# Shaping a minibinder against a head-tail adaptor protein

The target, a head-tail adaptor protein from Desulfovibrionaceae: MNMRELITDPELGARTIDFERITETVDDKGRAVLVTVGDNAVGIIQPAPGEELERLPDADRGKDSIMVFITVRLTAGRDGEKPDRVLHDGRRYRVSLAEFWPGDDGYTKALAVLEEETPDA

The starting design, a 74-residue minibinder: MEENEEILKELKEIVKKLLREKEKSPKSVVTKKEINELVYSLFELSDGIKKKADAEGFFEDAMKKVRKLMKKIR

Structure prediction before any mutation:
Amino acid sequence: MNMRELITDPELGARTIDFERITETVDDKGRAVLVTVGDNAVGIIQPAPGEELERLPDADRGKDSIMVFITVRLTAGRDGEKPDRVLHDGRRYRVSLAEFWPGDDGYTKALAVLEEETPDA
Amino acid sequence: MEENEEILKELKEIVKKLLREKEKSPKSVVTKKEINELVYSLFELSDGIKKKADAEGFFEDAMKKVRKLMKKIR
């Protein structure tokens, strides 16, 4: 038995998790713009336990947080990429930390923090 | 490693039995939150085995929680 078998088991709470990726593209005036693309995969969402909350960057501490185990790669953003966002209970959680474990039994373990509904500045 | 995987499978089945028992008996002393914490411990144990790090520590913690919950539901 492996992690992928655990996080796809409906009796343990596995379900389809909706998430968004942000992609850079070019508009009709040649300017770079960010486009949100939705997708989904099977996984588990749980409240983030205290031990995991201590791993968050200082800027993200104190925010409502979820822990996500999911069968696809999620990113917290690097090298110019924007972080993925997980949709849960009608709210958007920005991925703050993500660890991808490759292989046939691969999965992502991520911490995501509640994103405020403020318009992008 | 193979021994840890067999133990993990047994823990998974115990956790699933606890979830089923809670569904049948909502008034039981064991809360849904306590069972969900055990589910989290199961996931952390599997994650620790994948990393080959302190998997024994995670296993001990998970087993303590299982033993405590099993005593409550008897």
């Amino acid at each position: 038995m492996n992690m992928r078998e655990l996080i796809t088991d409906p009796e343990l709470g596995a379900r389809t998790i909706d998430f968004e990726r942000i992609t850079e593209t070019v508009d009709d005036k040649g300017r770079a713009v960010l486009v949100t693309v939705g997708d989904n995969a099977v996984g588990i969402i749980q409240p983030a336990p205290g031990e995991e909350l201590e791993r968050l960057p200082d800027a993200d501490r104190g925010k409502d947080s979820i822990m996500v185990f999911i069968t696809v790669r999620l990113t917290a953003g690097r090298d110019g990429e924007k972080p993925d966002r997980v949709l849960h209970d009608g709210r958007r959680y920005r991925v703050s930390l993500a660890e991808f474990w490759p292989g046939d039994d691969g999965y992502t373990k991520a911490l995501a923090v509640l994103e405020e509904e403020t318009p992008d500045a | 490693m193979e021994e840890n995987e067999e133990i993990l499978k047994e823990l998974k089945e115990i956790v699933k039995k606890l979830l089923r028992e809670k569904e049948k008996s909502p008034k039981s002393v064991v809360t849904k939150k306590e069972i969900n914490e055990l589910v989290y411990s199961l996931f952390e144990l599997s994650d620790g085995i994948k990393k080959k790090a302190d998997a024994e520590g995670f296993f001990e913690d998970a087993m303590k929680k299982v033993r405590k919950l099993m005593k409550k539901i008897r």

The target site joins an N-terminal region, including Met3, Leu6 and Leu12, to strands bearing Ile44, Met67, Phe69, Trp101 and Tyr107. Alongside these largely nonpolar side chains lie charged ones, including Asp9, Glu11, Glu51, Glu52, Glu99 and Lys109. All structures and binding outcomes here are computed, not measured.

Each candidate makes replacements in the template, the best binder so far. The first template is the starting design, which has no reliable placement on the target.

## Candidate 1

What comes of arginine in place of Lys12 in helix 1, with alanine in place of Tyr40 and valine in place of Leu42 in helix 2?

Result: The candidate ranks about the same and is set aside. Its placement remains uncertain, so there are no contacts to interpret.

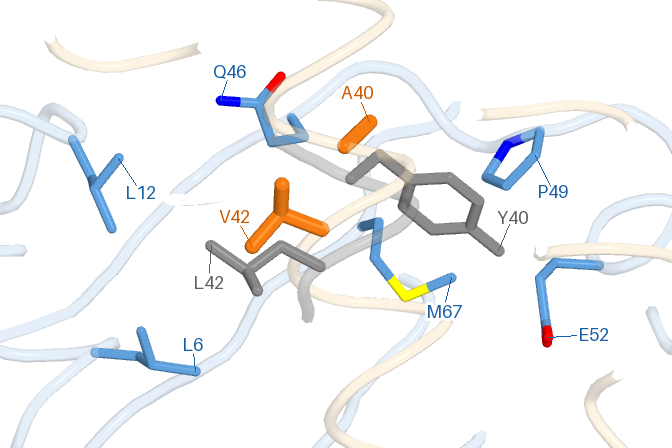
Alanine at 40 and valine at 42 near target Leu6, Leu12 and Pro49, with old side chains gray, new ones orange and target residues blue. The close-ups each come from a single predicted structure, whose polar contacts are dashed; only those that persist from model to model count as bonds in the text.

## Candidate 2

How does helix 2 fare with leucine in place of Phe43 and isoleucine in place of Glu44?

Result: Predicted affinity is essentially unchanged, and the template stays. Contacts do emerge: Leu43 rests against target Ile44 and Phe69, while the binder's new isoleucine only grazes target Glu52, Phe69 and Lys109.

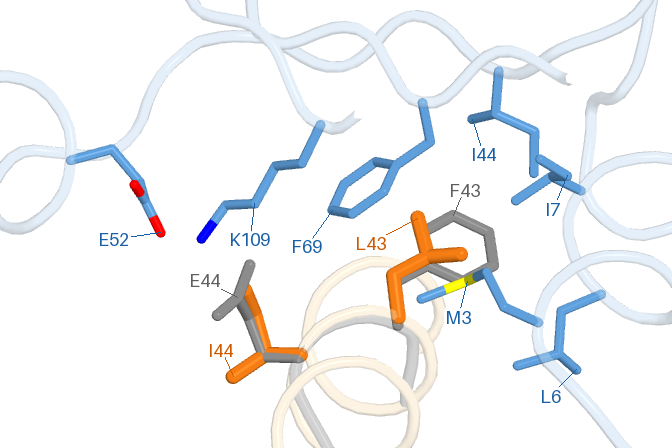
Leucine at 43 and isoleucine at 44, with target Ile44, Glu52, Phe69 and Lys109.

## Candidate 3

What follows from alanine in place of Leu19 and methionine in place of Arg20, both in helix 1?

Result: The ranking hardly moves, and neither replacement is kept. Trimming a nonpolar side chain and removing a positive charge still leaves the binder's position unresolved.

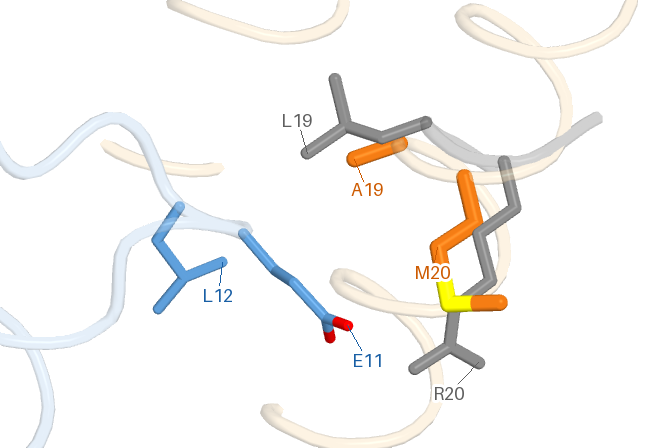
Alanine at 19 and methionine at 20, with target Glu11 and Leu12.

## Candidate 4

What about arginine in place of Lys9 in helix 1 and phenylalanine in place of Tyr40?

Result: The candidate ranks roughly level with the template, which stays. These conservative replacements preserve a charge and an aromatic ring, and no dependable binding arrangement appears.

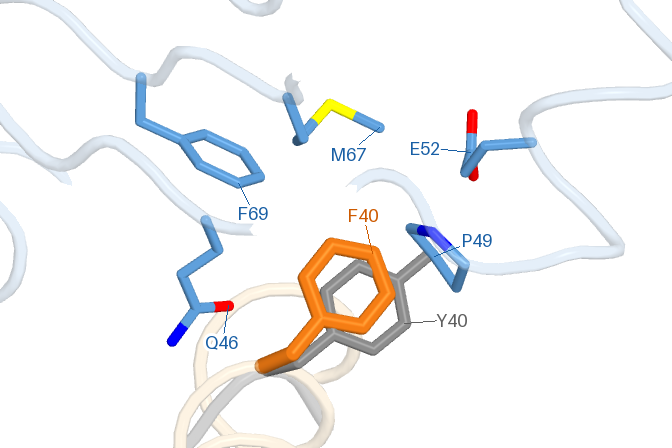
Phenylalanine at 40, with target Pro49, Glu52 and Met67.

## Candidate 5

What happens with tyrosine in place of Lys12 and leucine in place of Phe43?

Result: This is a far better predicted binder and becomes the template. Tyr12 lies against target Met1, Leu6 and Leu12 and hydrogen-bonds to target Asp9. Leu43 nestles against target Leu6, Ile44 and Phe69.

Tyrosine plausibly suits a greasy patch with a polar edge, while leucine extends the nonpolar contact to the strands. Neither can take sole credit: Leu43 also appears in candidate 2, with a different partner and no gain.

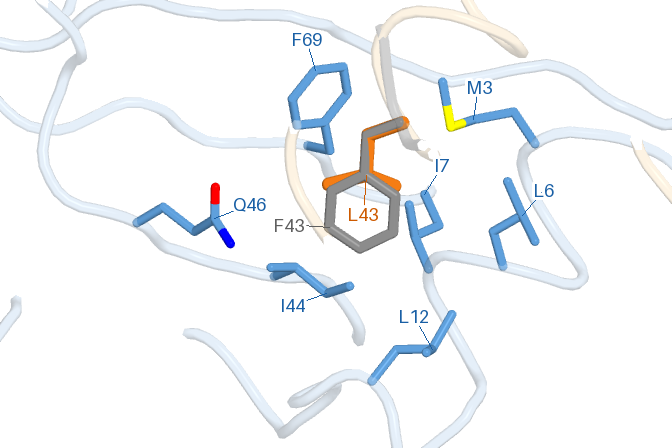
Leucine at 43, with target Leu6, Ile44 and Phe69.

## Candidate 6

How does glutamate in place of Asp47 in helix 2 fare, alongside proline in place of Ala55 and leucine in place of Ile73 in helix 3?

Result: Predicted affinity increases, and all three are carried forward. Glu47 keeps aspartate's salt bridge to target Lys109 and now also leans on that residue. It gives up a hydrogen bond to target Tyr107 and sits near target Glu52 as well as Glu99. Binder Glu44 parts from both target Lys109 and Glu52, and Leu43 from target Ile44.

Glutamate's longer reach may help. Positions 55 and 73 make no lasting target contact, but could act through the fold.

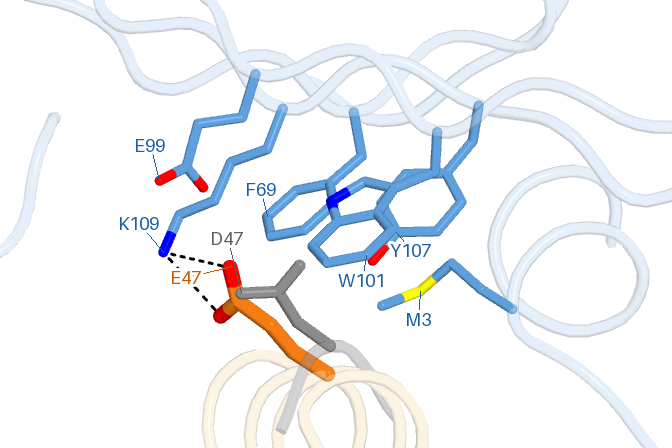
Glutamate at 47, with target Glu99, Tyr107 and Lys109.

## Candidate 7

What is the effect of histidine in place of Leu43 and glutamine in place of Glu44?

Result: The pair is predicted to weaken binding greatly and is dropped. His43 retains target Met3 and Phe69, reaches Lys109 and hydrogen-bonds to Tyr107, but loses Leu6. Gln44 removes a like charge near target Glu51. In helix 1, Tyr12 loses target Leu12, and Lys16 its salt bridge to target Asp9.

A polar ring probably suits this hydrophobic patch poorly, though the replacements are not separated.

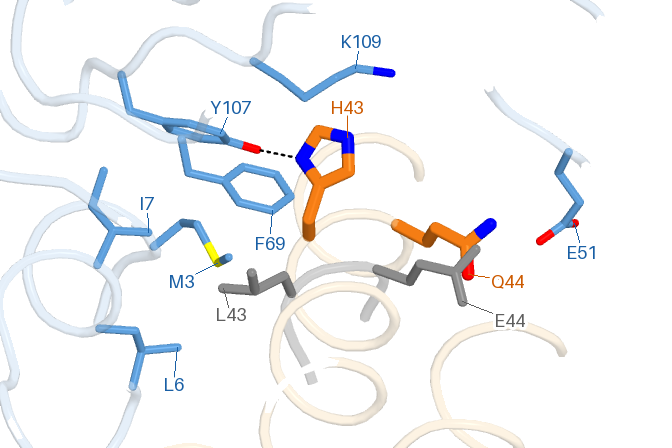
Histidine at 43 and glutamine at 44, with target Leu6, Glu51, Phe69 and Tyr107.

## Candidate 8

What does lysine in place of Tyr40 do by itself?

Result: The candidate ranks lower, so tyrosine stays. Tyr40 covers target Pro49, Glu51, Glu52 and Met67 and hydrogen-bonds to Glu52, whereas lysine keeps only Pro49. Binder Asn36 also loses its packing against target Gln46. Even beside acidic residues, a positive charge apparently cannot make up for a broad ring with a hydroxyl.

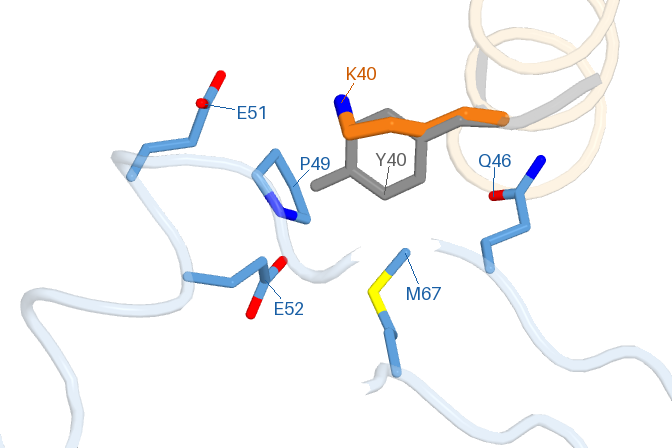
Lysine at 40, with target Pro49, Glu51, Glu52 and Met67.

## Candidate 9

How does helix 2 respond to leucine in place of Val39 and isoleucine in place of Glu47?

Result: Predicted affinity decreases sharply, and the template stands. Leu39 keeps target Leu12 and adds Gln46. Ile47 trades the salt bridge with target Lys109 for contact with Met3 and Tyr107, although binder Glu44 picks up that bridge. Binder Asn36, Leu42 and Ser46 each lose packing. The missing charge, the added bulk or both may unsettle the helix.

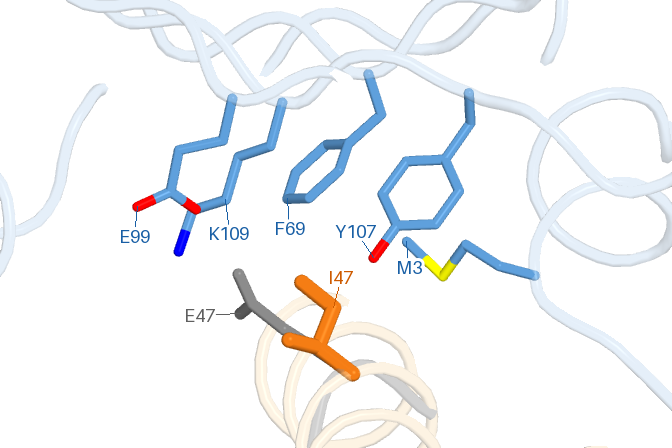
Isoleucine at 47, with target Met3, Tyr107 and Lys109.

## Candidate 10

What if alanine in place of Val39 accompanies lysine in place of Tyr40?

Result: This is a far poorer predicted binder and is discarded. It can no longer be placed reliably. Since Lys40 alone costs less, shortening Val39, which touches target Leu12 in the template, probably adds to the damage.

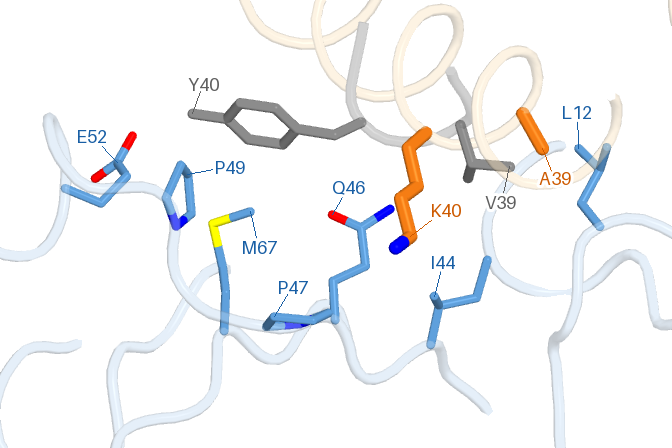
Alanine at 39 and lysine at 40, with target Leu12, Pro49 and Glu52.

## Candidate 11

How does methionine in place of Leu43 compare?

Result: Predicted binding is much the same, and leucine stays. Methionine holds on to target Met3 and Phe69 but not Leu6. Losing that contact is therefore tolerable, which suggests that nonpolar character matters more here than exact shape.

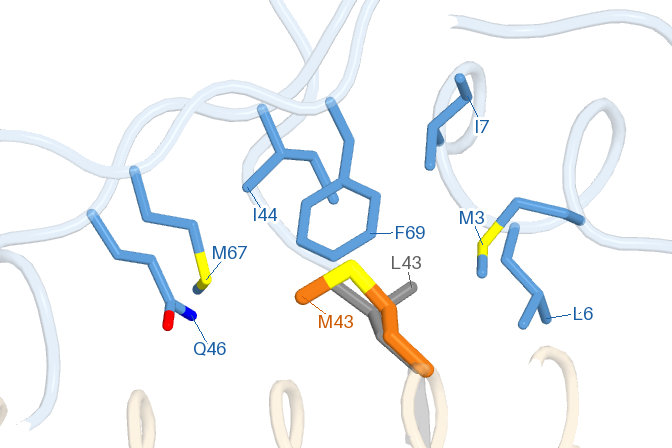
Methionine at 43, with target Met3, Leu6 and Phe69.

## Candidate 12

What comes of isoleucine in place of Ala53, in a binder loop?

Result: The candidate ranks higher and becomes the template. Neither side chain makes sustained contact with the target, and the only addition is binder Lys16 settling against target Asp9. The contacts do not clearly explain the gain; an effect on the loop's shape is possible.

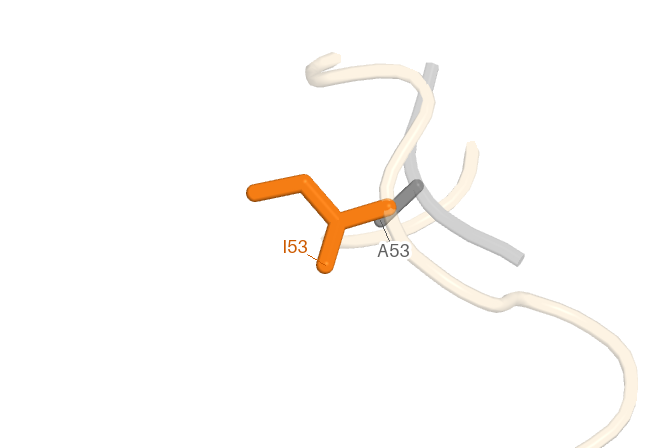
Isoleucine at 53, with no target residue near enough to draw.

## Candidate 13

What happens with asparagine in place of Leu8 in helix 1, plus lysine in place of Glu47 and glycine in place of Lys50 in helix 2?

Result: Together they are predicted to weaken binding severely, and none is kept. Asn8 stays against target Met1 and hydrogen-bonds to its backbone. Lys47 pairs with target Glu99 but faces the like charges of target Arg55 and Lys109. Gly50 forfeits contact with target Trp101 and Tyr107 and a salt bridge to target Asp105.

Repulsion, lost packing and glycine's tendency to loosen helices could all contribute.

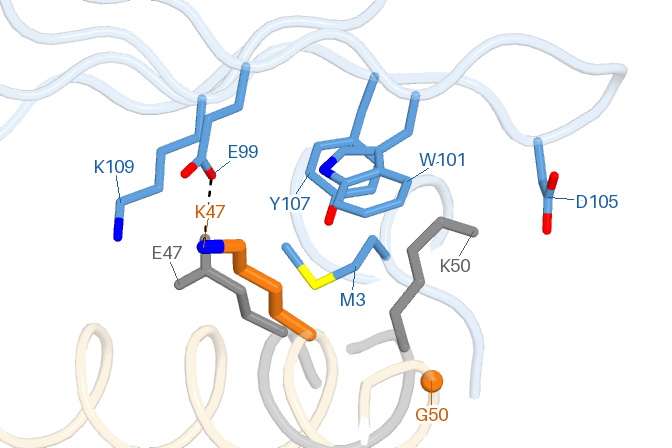
Lysine at 47 and glycine at 50, with target Glu99, Trp101, Tyr107 and Lys109.

## Candidate 14

How does helix 1 fare with isoleucine in place of Glu5 and methionine in place of Leu8?

Result: Predicted affinity decreases, so the template is unchanged. Ile5 loses glutamate's faint touch on target Met1, while Met8 keeps target Met1 and adds Leu6. Binder Lys16 no longer rests against target Asp9. These small shifts leave the decline largely unexplained.

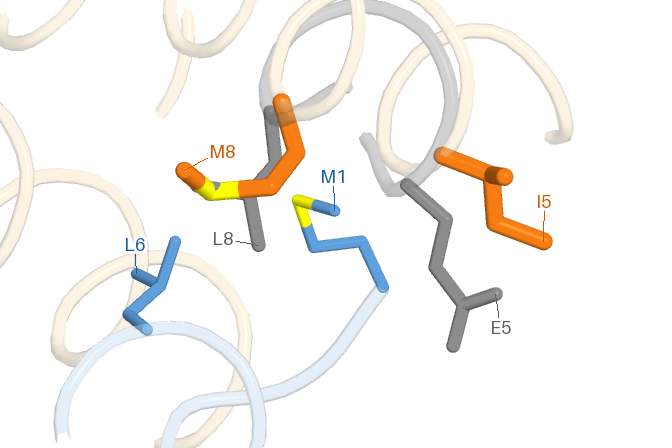
Isoleucine at 5 and methionine at 8, with target Met1 and Leu6.

## Candidate 15

What follows from leucine in place of Lys50 and, in helix 3, lysine in place of Asp61?

Result: The pair is predicted to strengthen binding, and both enter the template. Leu50 gives up the salt bridge to target Asp105 but stays against target Trp101 and Tyr107. Lys61 forms a salt bridge with target Glu51, where aspartate has no regular contact.

Leucine plausibly suits the aromatic surface and lysine the acidic edge, but their shares of the gain are unknown.

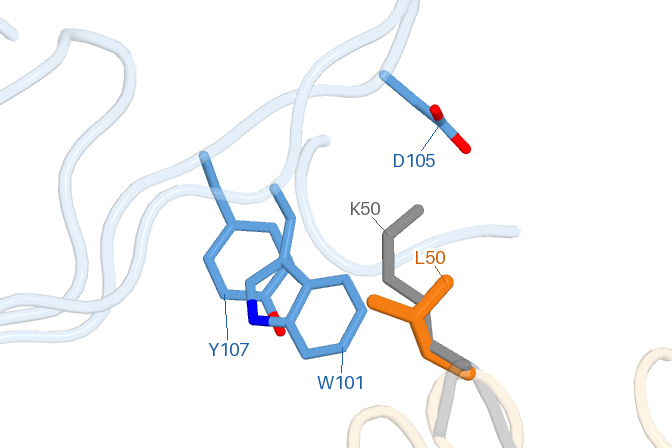
Leucine at 50, with target Trp101, Asp105 and Tyr107.

## Candidate 16

What is the effect of phenylalanine in place of Tyr12 and alanine in place of Glu44?

Result: The candidate ranks far lower and is dropped. Phe12 keeps target Leu6 and Leu12 but loses target Met1 and the hydrogen bond to Asp9. Ala44 sheds a like charge near target Glu51 and makes no stable contact. Binder Val39 and Leu42 both lose target Leu12.

The missing hydroxyl is a likely cause, but Glu44 is also replaced in candidate 7, so its loss may matter too.

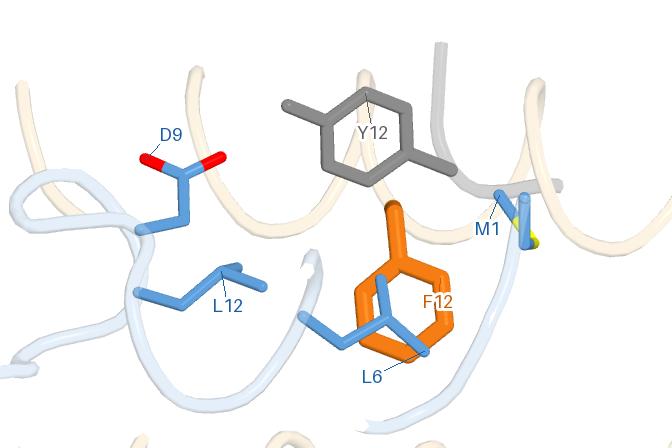
Phenylalanine at 12, with target Met1, Leu6, Asp9 and Leu12.

## Candidate 17

What about isoleucine in place of Leu19 and, in helix 2, aspartate in place of Asn36?

Result: Predicted affinity holds about steady, and the template stays. Either residue at 19 only brushes target Glu11 and Leu12. Asp36 preserves the packing and hydrogen bond with target Gln46; that bond uses the backbone, which may explain the tolerance.

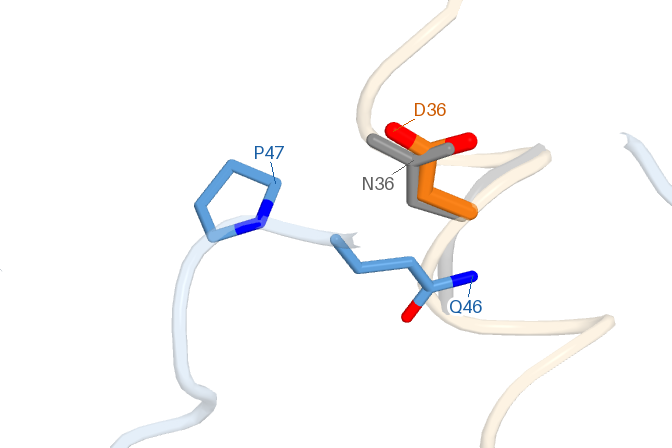
Aspartate at 36, with target Gln46 and Pro47.

## Candidate 18

How does aspartate in place of Asn36 fare with glutamine in place of Glu5?

Result: The ranking is essentially unchanged, and neither is adopted. Asp36 again maintains the contacts with target Gln46. Gln5 turns a glancing contact into a hydrogen bond to the backbone of target Met1, without evident benefit.

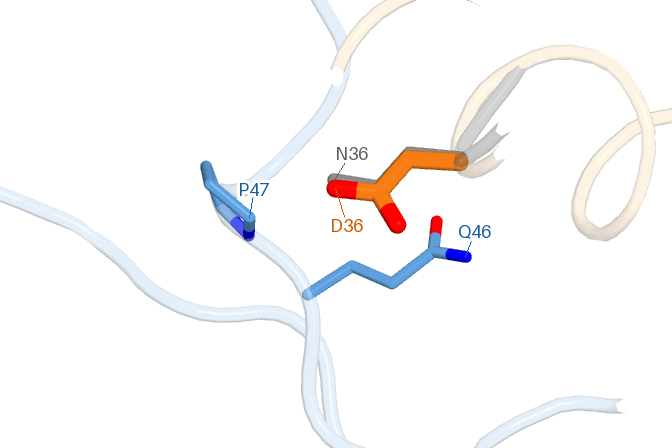
Aspartate at 36, shown beside target Gln46 and Pro47.

## Candidate 19

What comes of serine in place of Lys9, phenylalanine in place of Lys16 and arginine in place of Leu43?

Result: This is a much poorer predicted binder, with no trustworthy placement, and the template stays. There, Lys9 merely skims target Met1, Lys16 in helix 1 forms salt bridges with target Asp9 and Glu11, and Leu43 sits among target Met3, Leu6 and Phe69. Removing those bridges and pushing a charge into a nonpolar patch are both plausible causes.

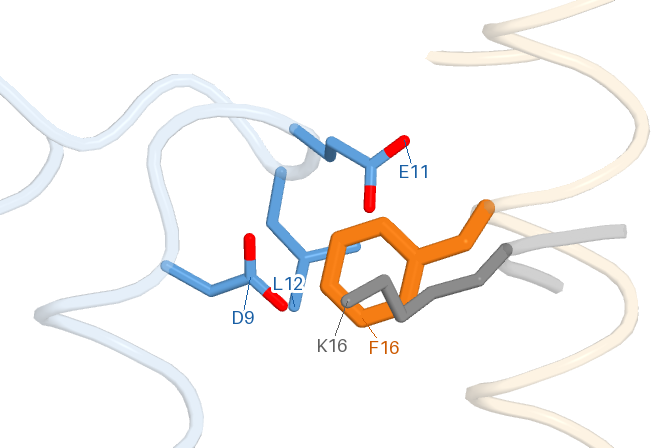
Phenylalanine at 16, laid onto the template's pose, with target Asp9, Glu11 and Leu12.

## The best design

Candidate 15 is the best overall: MEENEEILKELYEIVKKLLREKEKSPKSVVTKKEINELVYSLLELSEGILKKIDPEGFFEKAMKKVRKLMKKLR

It carries Tyr12, Leu43, Glu47, Leu50, Ile53, Pro55, Lys61 and Leu73, ranks far higher than the start and has a confidently predicted interface.

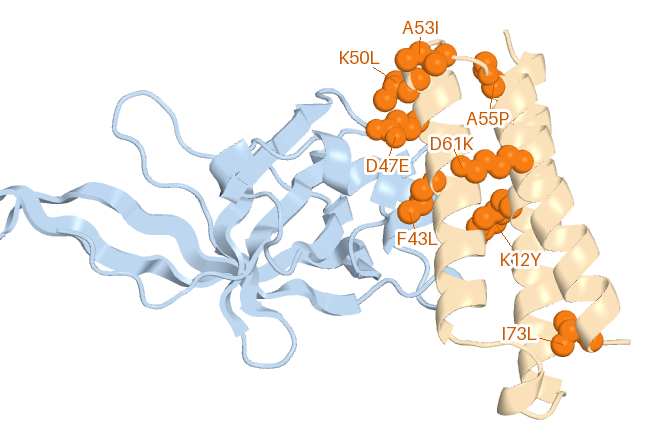
The final complex, with the target pale blue, the binder pale orange and side chains that differ from the start as orange spheres.

## What this target wants

The predictions favor a nonpolar center on binder helix 2: leucine or methionine at 43 against target Met3 and Phe69, supported by Val39 and Leu42, with Leu50 against target Trp101 and Tyr107. They also favor tyrosines at binder positions 12 and 40, each combining packing with a hydrogen bond to an acidic side chain. Binder Ile53 helps without touching the target.

Around this center, the favored charges are complementary. Binder Glu47 meets target Lys109, while binder Lys16, Arg20, Lys51 and Lys61 meet the target's acidic residues.

The clearest thing to avoid is lysine at 40. Combined replacements also caution against polar or charged residues at 43, a smaller side chain at 39, glycine at 50, and losing the hydroxyl at 12, the positive charge at 16 or the negative charge at 47.